Side-chain changes in a minibinder against a Photobacterium YagK/YfjJ protein

A tryptophan on a beta strand marks the binding site on this target, a YagK/YfjJ domain-containing protein from Photobacterium. The binder is a helical protein of 89 residues. All structures and binding outcomes here are computed predictions, and none comes from an experiment.

Target sequence: MKKLIQTQRKAKAGGVSGYDCHAGYLYYYDGKRIETEHFIHQELIWQVMHFKDGINKKIMGKLIDIMQYALSIYSRILAVRIDIKCYLENQNNEPISDFFRHLIPKLKRKYGNGVYYAWVREQVEESHSPHYHAVILLNGHKVKHPNKIINMIKNDVGLNPYLNFYCPKNCYYLLTRYDANSQQALVYRLSYLAKNISKKNFSNKVTHFHHSKSTQVRVSA

Starting binder: MMKEIANRLIEALREMAKSPEGKRKLRETLREAKETFSLEEVLEILSEAVEEAKRRGLGNLSFRLQQFAIQLMVNGDGSVEKFIKLLEQ

Trial 1. Problem: Does L65->K make the starting binder less effective at binding? Solution: Yes, it is predicted to be far less effective. Binder L65, on helix 4, has no steady target contact, yet the lysine variant cannot be placed reliably. The charge may disrupt the binder's own hydrophobic packing.

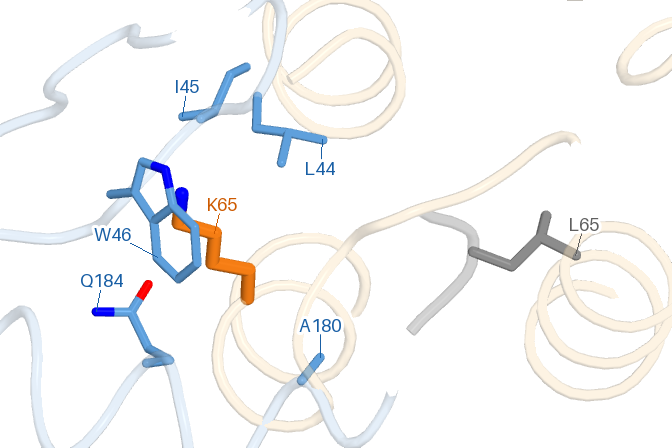
L65->K laid onto the earlier pose, with the old side chain gray, the new one orange and target L44, I45, W46, A180 and Q184 blue. In every panel, a dashed line is a polar contact in that particular model; a bond that most other predictions lack is treated as absent in the text.

Trial 2. Problem: Can the Q71->F variant out-bind the starting design? Solution: Yes, by a wide predicted margin. On helix 4, binder Q71 hydrogen-bonds to target Q47 and the I45 backbone. Phenylalanine gives up these bonds but still rests against I45. Binder Q67, M73 and F83 gain contact with target L44, Y28 and I45 respectively, while binder N75 loses its hydrogen bond to target H38. Hydrophobic cover around I45 seems worth more than the polar bonds. The change is kept.

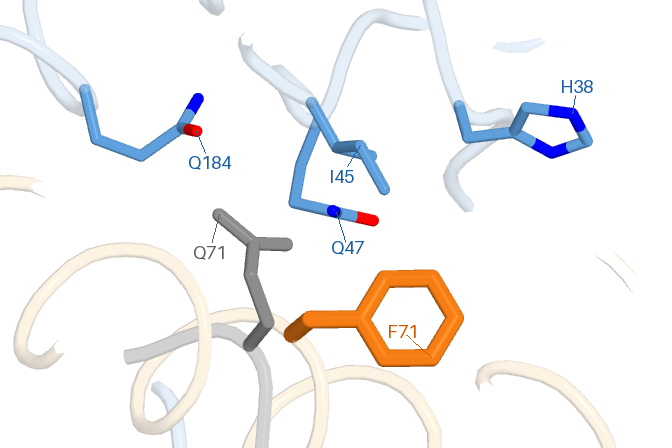
Q71->F beside target H38, I45, Q47 and Q184.

Trial 3. Problem: After F63->R + Q67->R, does the binder bind more or less avidly? Solution: Far less avidly, the prediction suggests. On helix 4, binder F63 nestles among target L44, W46, Y178, D179, A180 and Q183. Binder Q67 touches target L44 and W46 and hydrogen-bonds to the I45 backbone. With the arginines, no dependable binding arrangement emerges. Long, charged side chains probably suit this partly hydrophobic surface poorly, though neither change is tested alone.

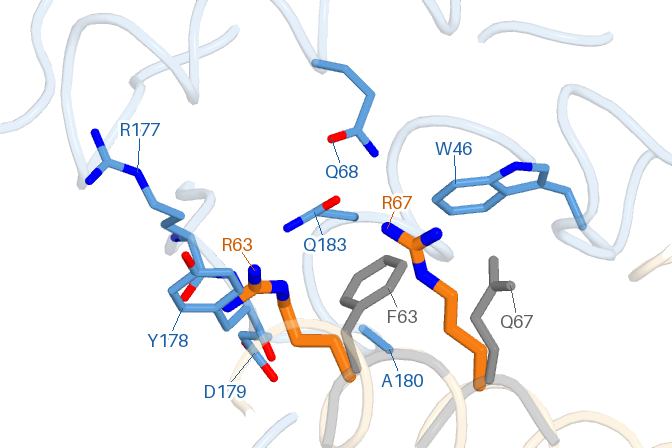
F63->R + Q67->R laid onto the earlier pose, near target W46, Y178, D179, A180 and Q183.

Trial 4. Problem: Does E40->D + M73->V outperform the best design so far at binding? Solution: No, they are predicted to perform alike. Binder E40, on helix 3, hydrogen-bonds to target Y29, and binder M73, on helix 4, lies against target M1, I5 and Y28. The shorter replacements lose these contacts, which therefore appear dispensable.

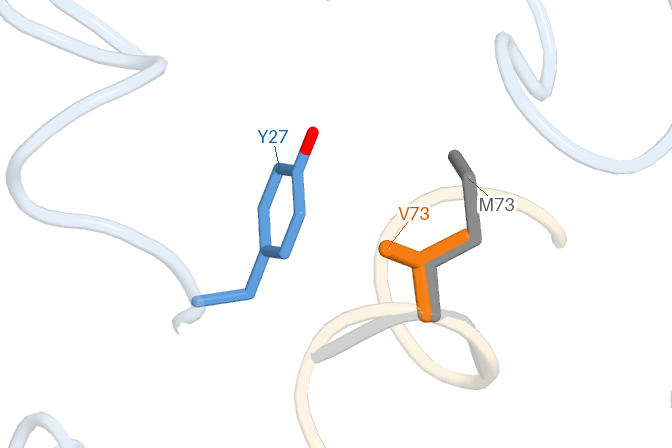
M73->V near target Y27, with the old binder laid onto the new pose.

Trial 5. Problem: Describe how I70->P + N75->D binds compared with the best design so far. Solution: Its predicted binding is much weaker. On helix 4, binder I70 sits against target A180, N181 and Q184, while the backbone of binder N75 hydrogen-bonds to target R33. The variant's placement is uncertain. Proline could distort the helix and spoil its packing, but the aspartate may also contribute.

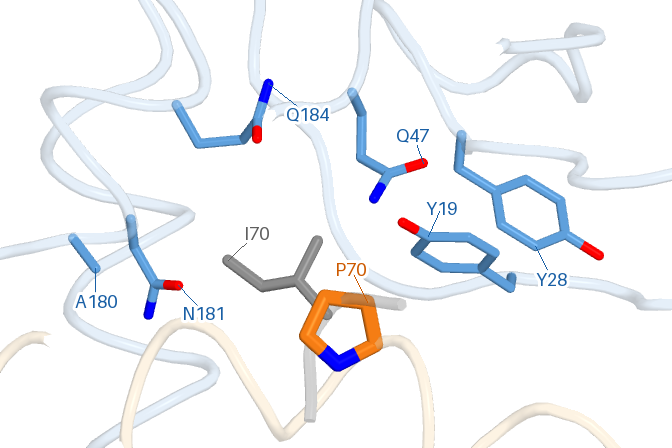
I70->P with target Q47, A180, N181 and Q184.

Trial 6. Problem: Does R64->L + F71->H render the binder less effective? Solution: Yes, computed binding is far poorer. On helix 4, binder R64 leans on target L44, which leucine only grazes. Histidine at binder position 71 meets target H38 instead of I45. Binder K82 also gains contact with H38, and binder Q67 loses target W46. Uncovering I45 is a plausible cause, consistent with trial 2, but the two changes cannot be separated.

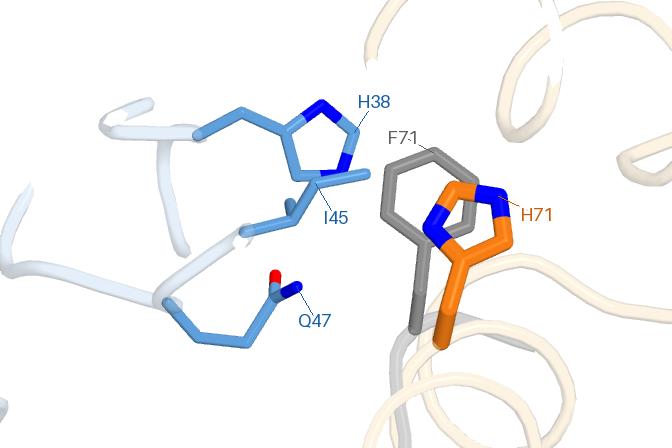
F71->H beside target H38, I45 and Q47.

Trial 7. Problem: Can the R14->E variant out-bind the best design so far? Solution: No, the prediction is a tie. Neither side chain at this helix 1 position steadily touches the target, which may be why charge reversal is tolerated. Binder M73 loses contact with target Y28 at no apparent cost.

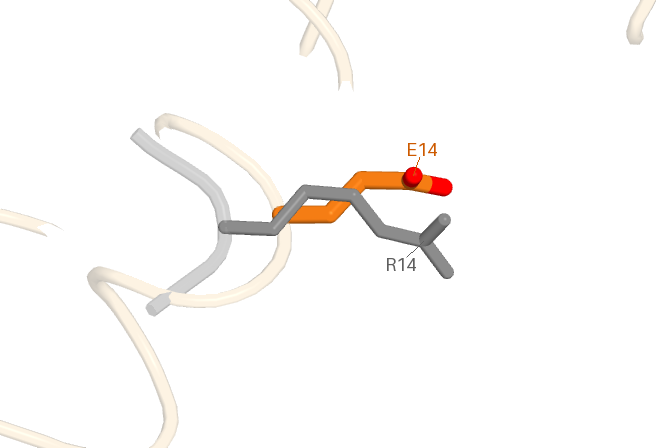
R14->E, with no target residue close enough to be drawn.

Trial 8. Problem: After Q66->L, does the binder bind more or less avidly? Solution: Less avidly, as modelled. Binder Q66, on helix 4, touches target A180 and hydrogen-bonds to the backbone of Y178 and A180. Leucine contacts target L4, A180 and N181, but its side chain cannot form those bonds, and binder Q67 loses target W46. The added packing apparently fails to replace what the amide provides.

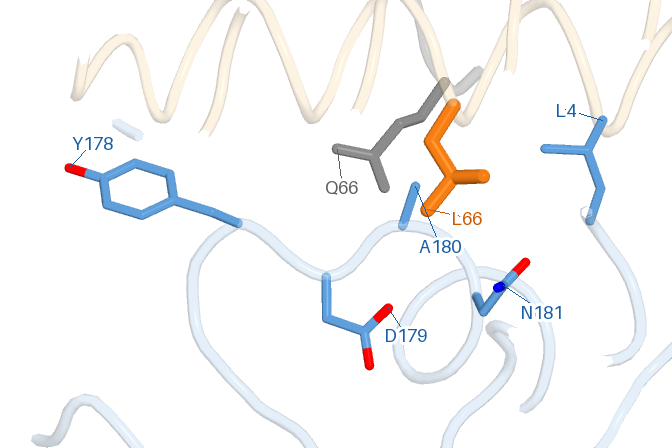
Q66->L among target L4, Y178, D179, A180 and N181.

Trial 9. Problem: Does L61->V + L86->I outperform the best design so far? Solution: Yes, it is predicted to bind better. Binder L61, on helix 4, has no steady target contact, whereas valine brushes target A221. Binder position 86, on helix 5, meets target H38 both before and after. Elsewhere, binder S47 gains a hydrogen bond to the target M1 backbone and binder R64 a salt bridge with target E43, while binder Q67 and M73 lose target W46 and Y28 respectively. Subtle repacking may favor the new polar contacts, though neither change can take sole credit. Both are kept.

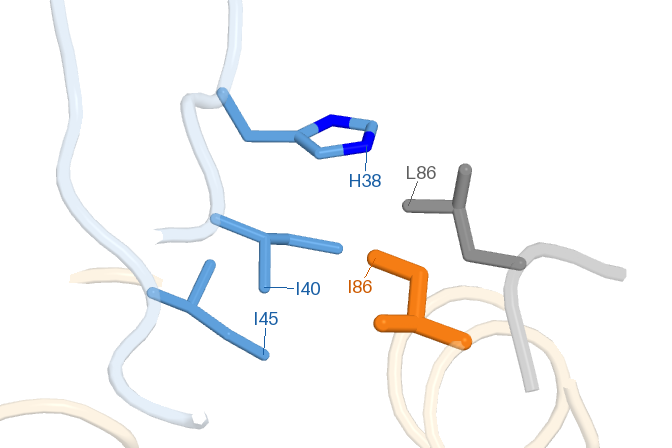
L86->I beside target H38, I40 and I45.

Trial 10. Problem: Describe how R14->E affects binding in this updated design. Solution: Predicted binding stays about the same. Binder position 14 again makes no lasting target contact. Binder S47 stops packing against target M1, and the backbone of binder V74 loses a hydrogen bond to target R33, suggesting that neither interaction is essential.

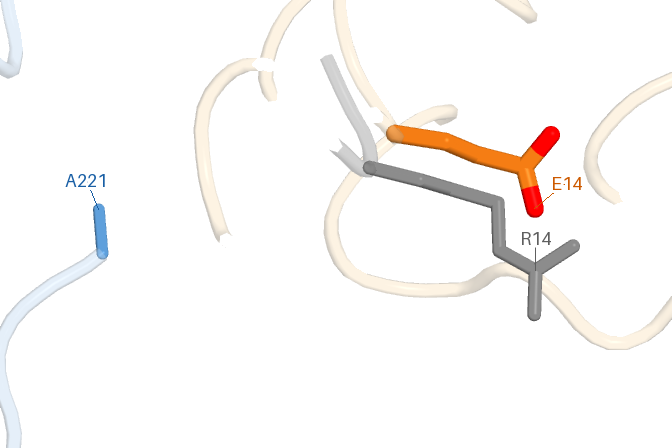
R14->E with target A221.

Trial 11. Problem: Does F63->S + I86->S render the binder less effective? Solution: Yes, it is expected to be far less effective. The serines remove the ring that fills the pocket by target W46 and Y178 and the branched side chain against target H38, and no trustworthy pose results. They are probably too small and polar for these surfaces, although each one's share of the loss is unknown.

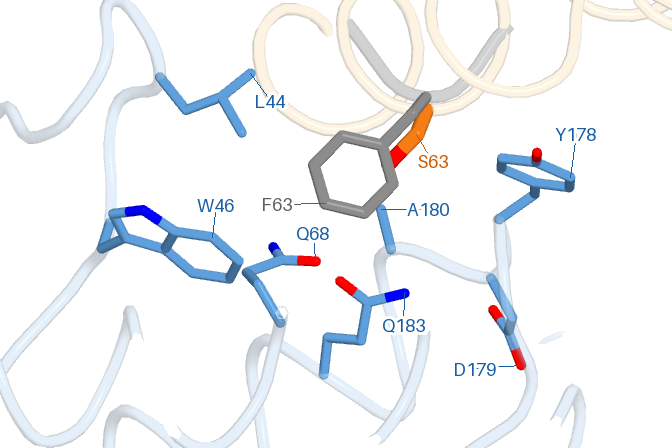
F63->S among target L44, W46, Y178, D179, A180 and Q183.

Trial 12. Problem: Can L43->A + F83->L out-bind the best design so far? Solution: Yes, it is predicted to. Binder position 43, on helix 3, has no steady target contact either way. On helix 5, binder F83 presses against target I45, which leucine only skims. Meanwhile, binder I86 gains target I40 and I45, and binder S47 loses its contacts with target M1. The smaller side chains may together let helix 5 settle better against the target's strands. Both changes are kept.

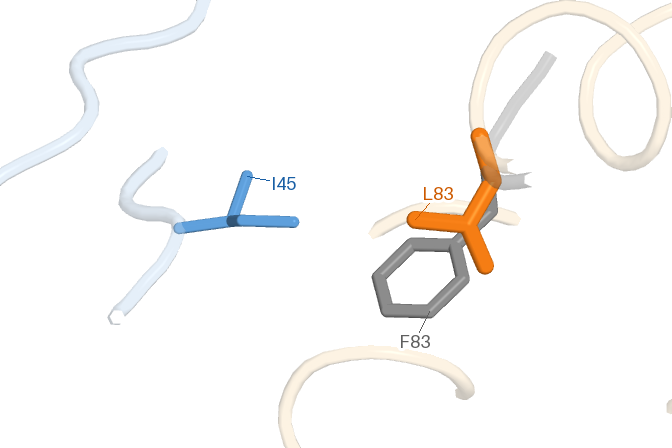
F83->L beside target I45.

Trial 13. Problem: After V74->F, does the binder bind more or less avidly? Solution: Apparently neither; computed binding looks unchanged. Binder V74, on helix 4, contacts target T36 and Q47. Phenylalanine keeps both, reaches target L26 and adds a hydrogen bond from its backbone to target R33. The contacts do not explain why no gain follows.

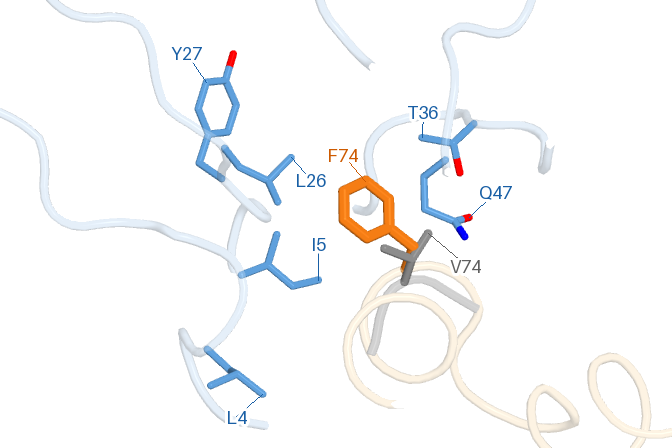
V74->F near target L26, T36 and Q47.

Trial 14. Problem: Does G59->K + N60->E outperform the best design so far? Solution: No, their predicted binding is alike. On helix 4, lysine turns binder G59's faint contact with target Y178 into fuller packing. Glutamate, like the asparagine it replaces, only brushes target Y178 and S220. These positions probably lie at a tolerant edge of the interface.

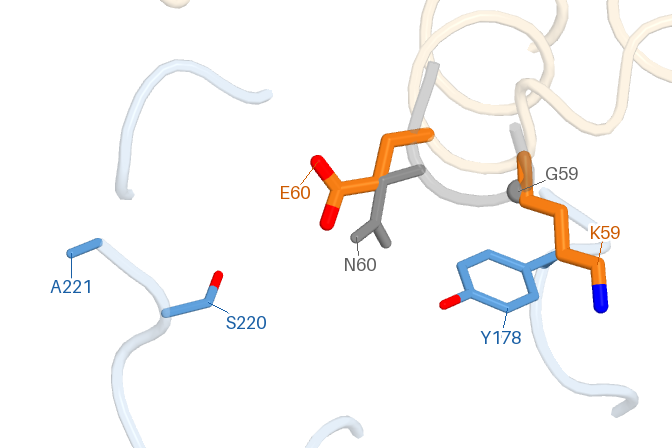
G59->K + N60->E near target Y178, S220 and A221.

Trial 15. Problem: Describe how G59->K alone binds compared with the best design so far. Solution: It is modelled to bind about as well. Lysine again lies against target Y178, the binder shifts position, and binder M73 picks up target Q8. The tie suggests that the glutamate in trial 14 is not masking a benefit from the lysine.

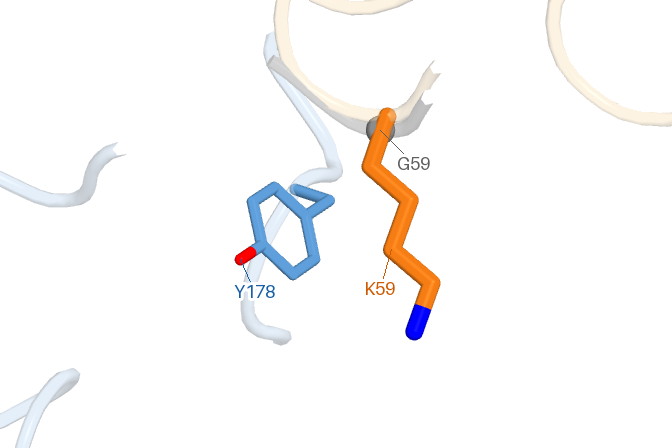
G59->K beside target Y178.

Trial 16. Problem: Does N60->E + M73->D render the binder less effective? Solution: No, it is predicted to be about equally effective. Binder position 60 goes from grazing target Y178 and S220 to resting on Y178. Binder M73 has no steady target contact in this design, while aspartate touches target I5. Both acids may stay exposed enough to water to cost little.

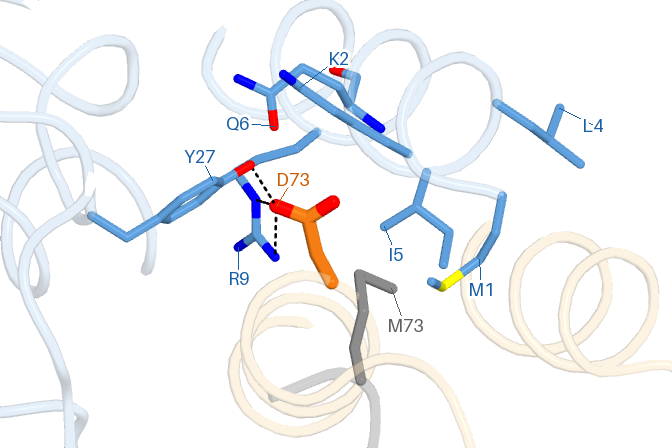
M73->D near target M1, K2, I5, R9 and Y27.

The best design overall comes from trial 12. It carries L43->A + L61->V + Q71->F + F83->L + L86->I and is predicted to bind far better than the start, with a confidently modelled interface.

Final binder: MMKEIANRLIEALREMAKSPEGKRKLRETLREAKETFSLEEVAEILSEAVEEAKRRGLGNVSFRLQQFAIFLMVNGDGSVEKLIKILEQ

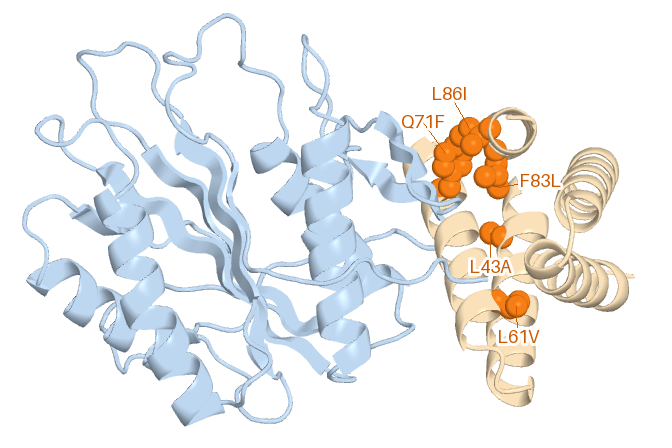
The final complex, with the target pale blue, the binder pale orange and side chains that differ from the start as orange spheres.

The predictions favor a binder whose helix 4 combines hydrophobic packing with hydrogen bonds to the target's backbone. Aromatic binder F63 fills the pocket by target L44, W46 and Y178, and aromatic binder F71 covers target I45. Aliphatic binder I70 meets target A180, N181 and Q184. Binder Q66 supplies an amide for the backbone of target Y178 and A180, as binder Q67 does for target I45. From helix 5, branched binder I86 spans target H38, I40 and I45, in a design with smaller side chains at binder positions 43, 61 and 83. Around these, binder R64 rests on target L44 and binder K23 forms a salt bridge with target E43.

Binder positions 14, 40, 59, 60, 73 and 74 tolerate the changes tried, with no predicted gain. The predictions disfavor lysine at binder position 65 and leucine at 66. On the evidence of paired changes, they also argue against proline within helix 4 and against charged or polar replacements for binder F63, F71 and I86.